# Nanobody design against a bacterial PIN domain-containing protein

Target, a bacterial PIN domain-containing protein: METLVDSNVILDVFTDDRVWGDWSATALAQAADRGPLIINPIIYGEVSTRFVRVEDLDDALPAEGFRRDALPWDAAFLAAKAFADDRRRGGIRTSTLPDFLIGAHAAVRGFTLLTRDVARYRTSYPTVALIAPRAEGRSSS

Starting nanobody, numbered sequentially along the chain: QLQLVESGGGLVQAGGSMRLSCAASRNSKLAWVGWHRQAPGKQRELVAKILADMKIYADSVKGRFTISRDNTKNTVYLQMNSLKVEDTAVYYCAALDTEDDRNYWGQGTQVTVSS

This is the structural model for those sequences.
């Protein structure tokens, strides 16, 4: 199982996030046990914004542990159409083109997507297998 | 229940090296495994932790300490180089177990760095 890892999961683990740190650490460890962990340029860039030192970034995203997969051209096209379609449905303005690019990458490559943001991906990418938190009701914080 | 057993501590001169080992008592899937330390009169602090290949170090040990993991032996190592007197502490292994979502701690091993 090849797993594309959303940037928030990586950041939760690095920062030991009070709310999501243990969930993200457990999910990431389980995905690593089942197969390769994958990142792309969008995910790398998003994670990099939280690092001052490149040495810390290298320790957080070592190439031997996080395979770097280039964004496919057909994923870029798919993401643009999914984004435009979401806007036509009156979609929430909090979903951004980078999010659609990440989902499209998973769809095109057949990766499982590890994310805490199920709603962000399920409507636009229904064929993508998700590893995500179980809902405990409708509470959001 | 998971038990963590530290080994490799002892007395070393400043500038020297030492390797700590942390062995898990069963073949569990562990999320974080790491090392914390507590010097006399101080709070316990993170030294290093590892998840898959992701590694996090305290600023005070970067470039001197290296954490590594051997999943075939359920063992995590801390290689400590260029040791300083201020590295003197009890070193604790800690892990987050993915099966029960609980943190476990070892009993600790003393590291003493003499000048």
């Amino acid at each position: 199982m090849e797993t594309l890892v959303d940037s928030n999961v990586i950041l939760d683990v690095f920062t030991d996030d009070r709310v999501w740190g243990d969930w993200s650490a457990t999910a990431l460890a389980q995905a690593a046990d089942r197969g390769p962990l994958i990142i792309n340029p969008i995910i790398y860039g998003e994670v990099s914004t939280r690092f001052v030192r490149v040495e810390d970034l290298d320790d957080a995203l070592p190439a031997e542990g996080f395979r770097r997969d280039a964004l496919p051209w057909d994923a870029a096209f798919l993401a643009a159409k999914a984004f435009a379609d979401d806007r036509r449905r009156g979609g929430i303005r909090t979903s951004t083109l980078p999010d659609f690019l990440i989902g499209a990458h998973a769809a095109v490559r057949g990766f499982t997507l590890l994310t805490r943001d199920v709603a962000r991906y399920r409507t636009s990418y229904p064929t993508v297998a998700l590893i995500a938190p179980r809902a405990e009701g409708r509470s959001s914080s | 229940q998971l038990q963590l057993v530290e080994s490799g501590g002892g007395l070393v001169q400043a500038g020297g090296s030492m390797r700590l080992s942390c062995a898990a008592s069963r073949n569990s899937k562990l999320a974080w495994v790491g090392w914390h330390r507590q010097a006399p009169g101080k709070q316990r602090e993170l030294v290093a932790k590892i998840l898959a290949d992701m590694k996090i170090y305290a600023d005070s040990v970067k470039g001197r300490f290296t954490i590594s993991r051997d999943n075939t032996k359920n063992t995590v190592y801390l290689q400590m180089n260029s040791l300083k007197v201020e590295d003197t502490a009890v070193y604790y292994c800690a892990a987050l177990d993915t099966e029960d979502d609980r943190n476990y701690w070892g009993q600790g091993t003393q590291v003493t760095v003499s000048s």

All structures and effects on binding described here were predicted by a model, and none was measured in a laboratory.

## CDR2 and CDR3 contacts

I56T in CDR2 gave a poorer predicted binder than the starting design. The isoleucine had rested against target F14, whereas the variant could not be placed reliably on the target. Threonine is shorter and more polar, so it probably covered the aromatic ring less well.

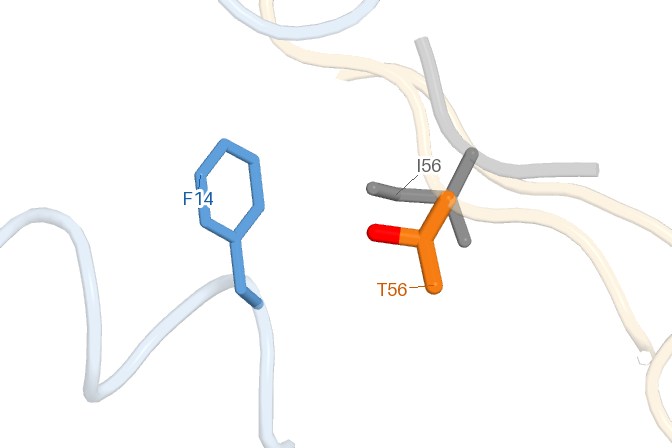
I56T beside target F14, with the old side chain gray, the new one orange and the target's residues blue. In every panel, a dashed line is a polar contact in that particular model; the description keeps to bonds found in a majority of the models.

I56E+T98S produced a far poorer predicted binder, again with an uncertain placement. It put a charge where binder I56 had met target F14 and removed a methyl group from T98 in CDR3, which had touched target T26. Both substitutions could have cost nonpolar contact, but this variant did not separate their effects.

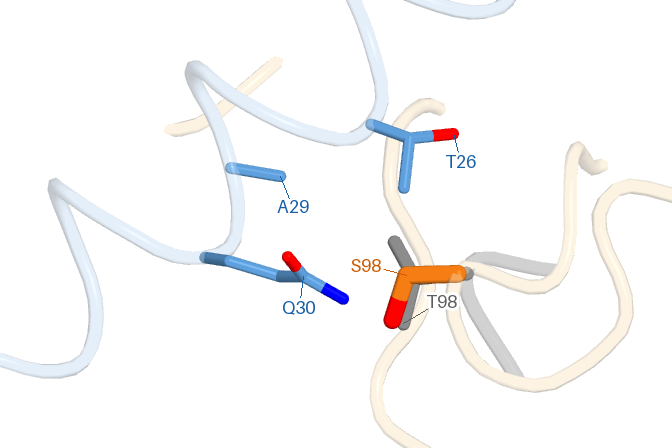
T98S with target T26, A29 and Q30.

The pair D53T+T98G also made a poorer predicted binder. D53 in CDR2 had lain against target G65, in a loop, and binder T98 against target T26, in a helix. No dependable complex emerged for the variant. Glycine removes the side chain and may loosen CDR3, although the threonine at 53 could have contributed too.

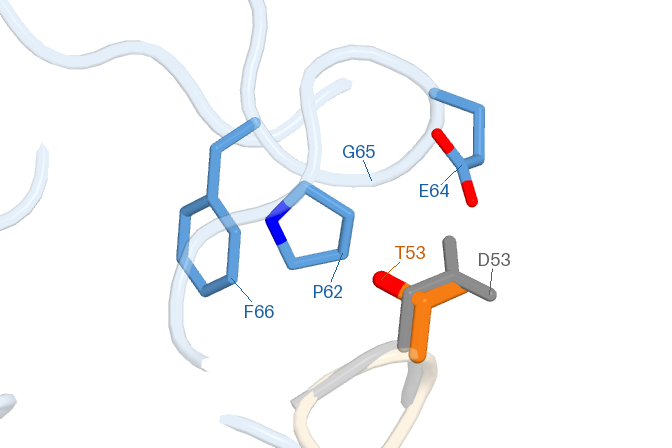
D53T with target P62, E64, G65 and F66.

With Y57N+L96R, the nanobody was a poorer predicted binder than the start. Binder Y57 had made no consistent target contact, while L96 in CDR3 had leaned on target D22. Arginine might in principle pair with that aspartate, but the model found no trustworthy arrangement to show it. Either the arginine fitted badly or the tyrosine had an indirect role, or perhaps both.

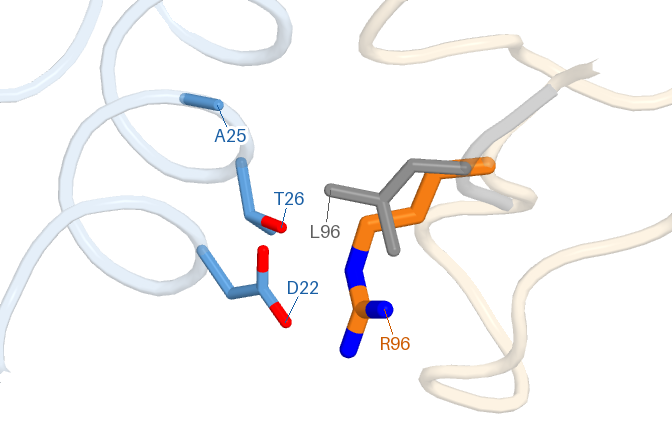
L96R, overlaid on the earlier design's pose, with target D22, A25 and T26.

T98S alone yielded a poorer predicted binder, with no well-defined binding position. Serine keeps the hydroxyl of threonine but lacks its methyl, which suggested that nonpolar bulk mattered next to target T26. The loss was smaller than with I56E+T98S, so the glutamate had probably done additional harm there.

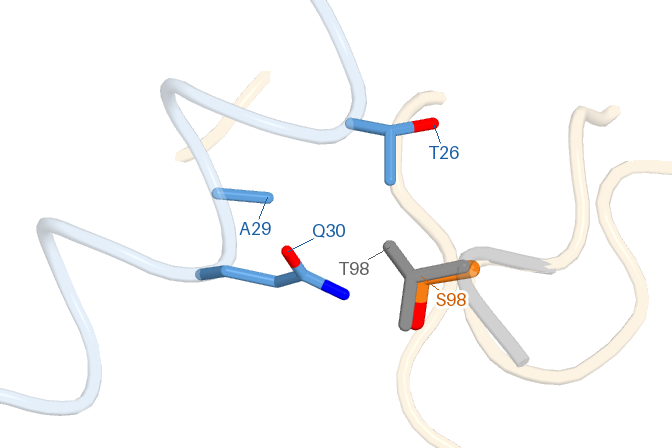
T98S near target T26, A29 and Q30.

L96I likewise made a poorer predicted binder. The leucine had touched target D22, and with its isomer the model could not settle on a complex. Isoleucine branches closer to the backbone, a shape that may have fitted this site badly. The starting design remained the running best.

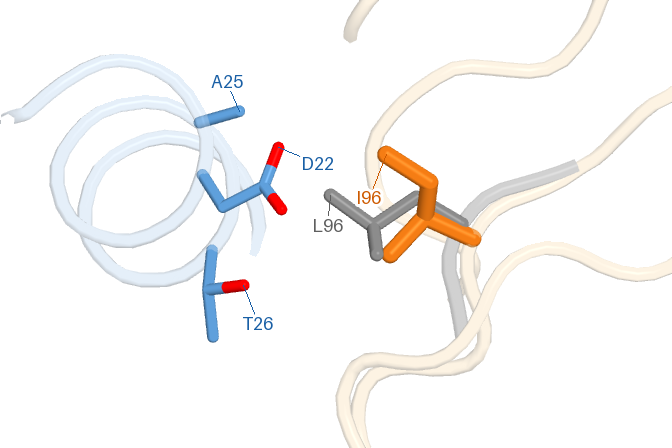
L96I, overlaid on the earlier design's pose, with target D22, A25 and T26.

## Lysines facing target aspartates

K29R in CDR1 gave about as good a predicted binder as the running best and was not kept. The lysine had only grazed target D33, whereas arginine lay against it and formed a salt bridge. Elsewhere, binder I56 gained contact with target V13, and binder D101 lost its hydrogen bond to target T26. These changes may have offset one another, and a salt bridge often adds little when water competes for the charges.

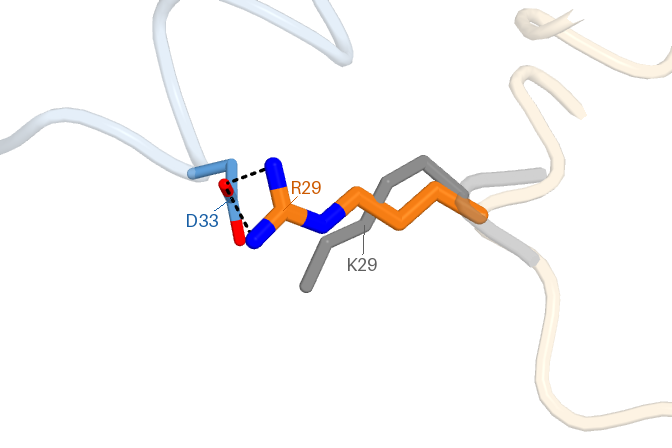
K29R beside target D33.

The charge reversal K49E in CDR2 resulted in a poorer predicted binder. The lysine had formed a salt bridge with D16 in a target loop, and the variant had no reliable placement. Glutamate presumably replaced that attraction with repulsion between like charges.

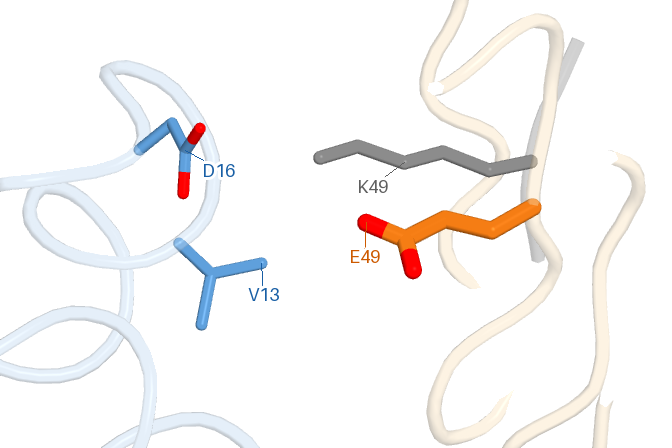
K49E with target V13 and D16.

## The helical surface from target A25 to D33

A52V+T98V made a better predicted binder and became the running best. In CDR2, alanine had scarcely reached target A32, and valine now sat against it. In CDR3, valine contacted target Q30 where threonine had contacted T26. Binder K49 and L51 also gained contact with target V13, binder N103 hydrogen-bonded to target D22, and L51 lost touch with target A29.

Valine keeps the branched shape of threonine while replacing its hydroxyl with a methyl, in line with the earlier hint that position 98 preferred compact nonpolar bulk. Neither substitution was tested alone, so the gain belonged to the pair.

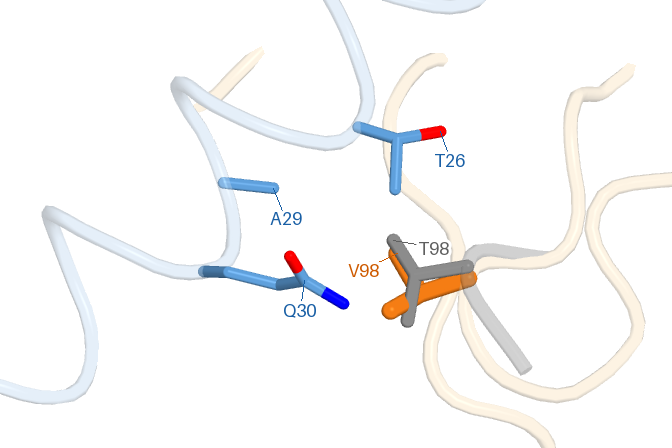
T98V with target T26, A29 and Q30.

Adding K29R+V52Y gave a far poorer predicted binder. In the running best, binder K29 now had its own salt bridge to target D33 and V52 met target A32, but the variant's contacts could not be established. Because K29R had been neutral in the starting design, the tyrosine was the likelier cause, perhaps being too large for the space that valine filled.

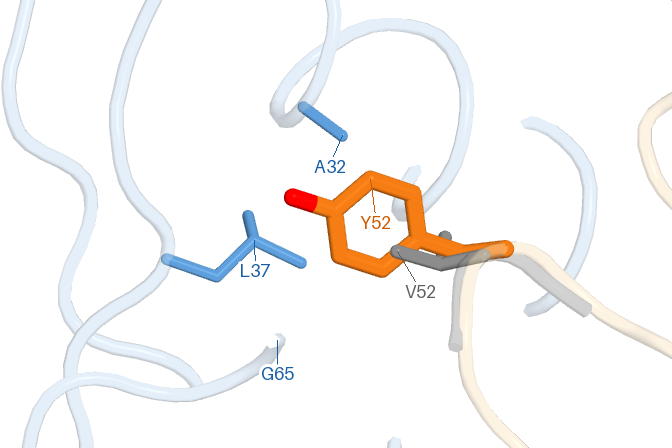
V52Y with target A32, L37 and G65.

K29F produced a better predicted binder and was carried forward. The salt bridge to target D33 disappeared, but the phenyl ring spread across target A29, Q30 and D33, and binder V98 added contact with target T26. Even polar side chains have carbon atoms that a flat ring can cover, and covering this part of the helix appeared to be worth more than pairing with its charge.

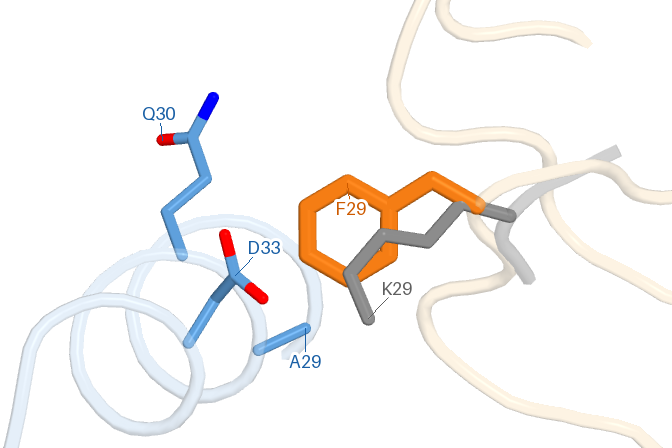
K29F with target A29, Q30 and D33.

V98K was a poorer predicted binder than the new running best. Valine had contacted target T26 and Q30. Lysine instead stretched along target A29, made a backbone hydrogen bond with Q30 and formed a salt bridge with D33, while binder D101 regained its hydrogen bond to target T26. However, binder F29 lost its hold on target A29, Q30 and D33. The long side chain seemed to compete with the ring for the same patch, and the new polar bonds did not compensate.

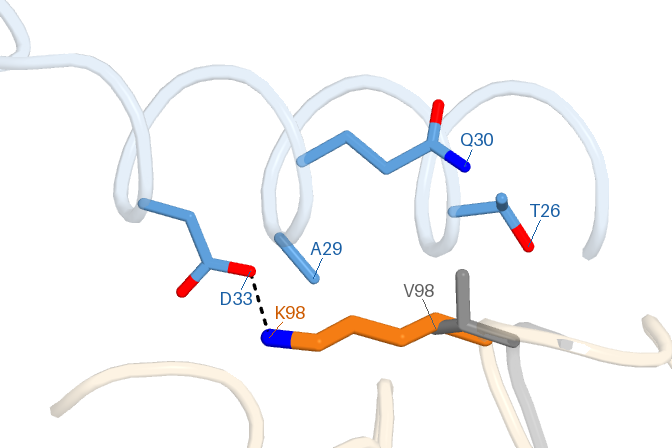
V98K with target T26, A29, Q30 and D33.

L51A in CDR2 gave a far better predicted binder, which became the running best. Leucine had contacted target V13, A25 and L28, while alanine only brushed V13. Around it, binder A31 gained contact with target T26, binder W32 formed a hydrogen bond to target D22, and binder V52 traded target A32 for L28. Binder K49 lost a hydrogen bond to the backbone of target V13.

One plausible reading is that leucine had acted as a spacer, and trimming it let its neighbors settle against the helix. A side chain can be well surrounded by the target and still be too large for the interface as a whole.

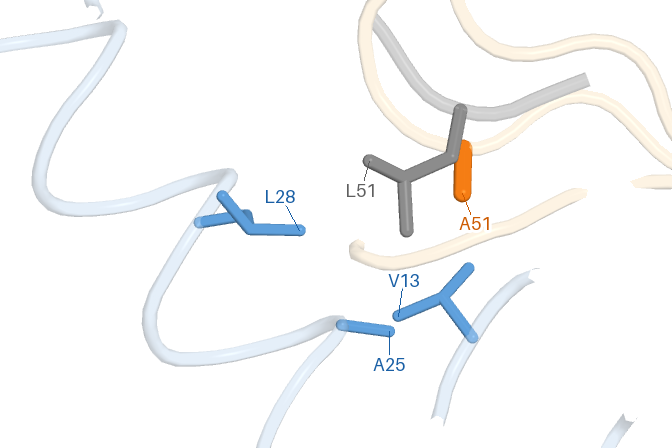
L51A with target V13, A25 and L28.

## CDR1 and CDR3 from target D22 to D33

D101Y in CDR3 left the nanobody an essentially equal predicted binder and was not adopted. The aspartate had no stable target contact in the running best. Tyrosine lay against target D22, W23 and T26 and hydrogen-bonded to the backbone of W23. The contacts did not explain why this brought no gain.

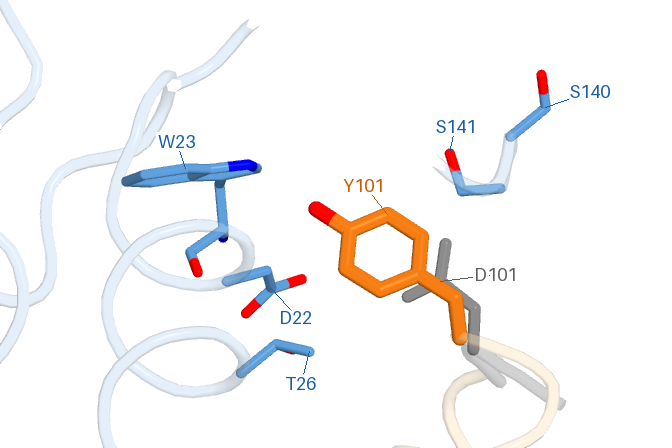
D101Y with target D22, W23, T26, S140 and S141.

F29W made neither a better nor a poorer predicted binder, so phenylalanine stayed. Tryptophan covered the same target residues, A29, Q30 and D33. Binder K49 recovered its hydrogen bond to the backbone of target V13, while binder V98 lost contact with target T26. The patch apparently accepted either aromatic side chain and offered nothing extra to the larger one.

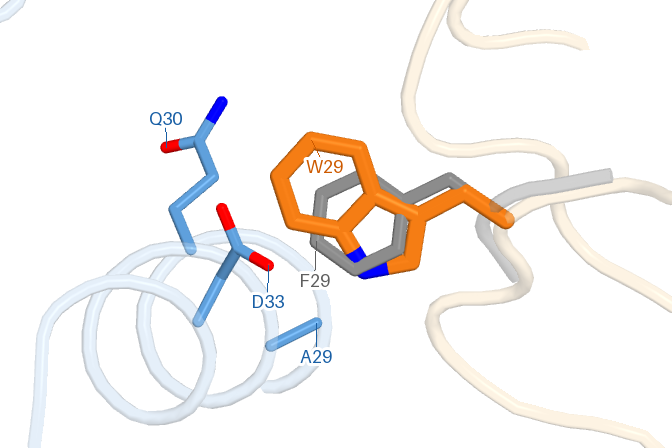
F29W with target A29, Q30 and D33.

L96H gave a comparable predicted binder, and the running best was unchanged. Histidine rested against target D22 as leucine had, and binder K49 again bonded to the backbone of target V13. Both side chains branch one carbon farther out than isoleucine, so shape may have mattered more than hydrophobicity here, although L96I was tested in an earlier design.

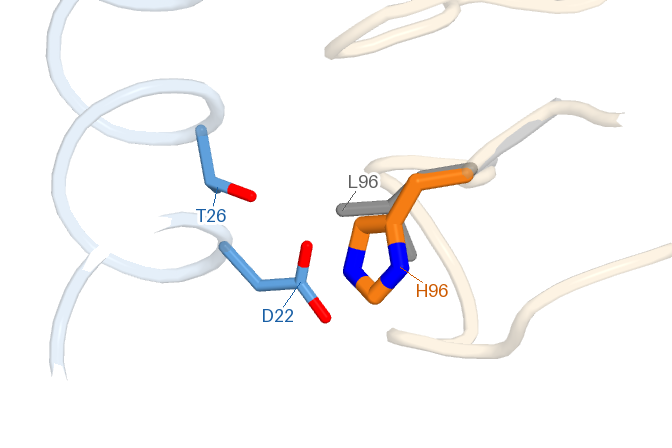
L96H with target D22 and T26.

W32N in CDR1 yielded a poorer predicted binder and was dropped. The tryptophan had hydrogen-bonded to target D22, whereas asparagine made only glancing contact with target V13 and A25. Binder A31 also lost contact with target T26. Binder K49 gained contact with target V13 and a hydrogen bond to its backbone, and binder N103 bonded to target D22, but this did not make up the loss. Asparagine can donate a hydrogen bond, yet it probably lacked the reach and bulk of the indole.

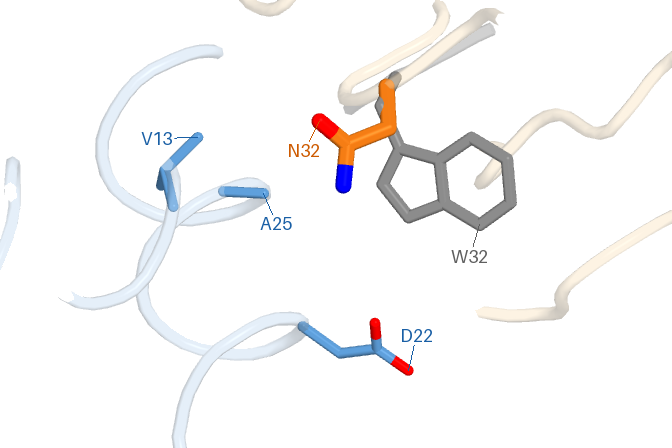
W32N with target V13, D22 and A25.

## The interface as a whole

The best design overall carried K29F+L51A+A52V+T98V. It was a far better predicted binder than the start, and its interface was modelled with confidence.

Its sequence: QLQLVESGGGLVQAGGSMRLSCAASRNSFLAWVGWHRQAPGKQRELVAKIAVDMKIYADSVKGRFTISRDNTKNTVYLQMNSLKVEDTAVYYCAALDVEDDRNYWGQGTQVTVSS

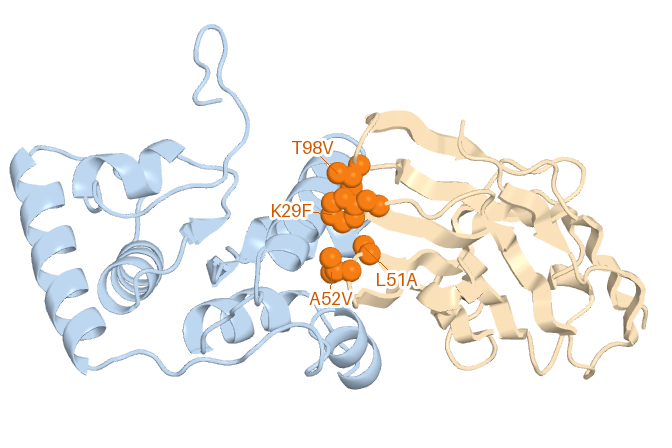
The final complex, with the target pale blue, the binder pale orange and the side chains that differ from the start as orange spheres.

Along the target's helical stretch from D22 to D33, the predictions favored a close, largely nonpolar fit. On the binder, this meant an aromatic ring at 29, a small residue at 51 and tryptophan at 32 to reach target D22. Valines at 52 and 98 were favored as a pair, the first meeting target L28, A29 and L37 and the second target T26 and Q30. Binder A31 sat against target A25 and T26, and position 96 accepted leucine or histidine.

Elsewhere, the predictions favored keeping a positive charge at binder 49 for target D16 and a hydrophobic side chain at 56 for target F14. Binder M54 nestled among target I10, V13, F14, A60 and F66. Binder L46 touched target D16, binder D53 touched target G65, binder K55 shared a backbone hydrogen bond with target D59, and binder K62 formed a salt bridge with target D56. No variant isolated the contribution of those five binder residues.

The predictions disfavored an acid at binder 49, threonine at 56, isoleucine at 96, asparagine at 32, and serine or lysine at 98. Paired substitutions also cast doubt on glutamate at 56 and a large ring at 52. New salt bridges to target D33 brought no predicted benefit, whereas covering that patch with a ring and reducing the bulk at binder 51 both did.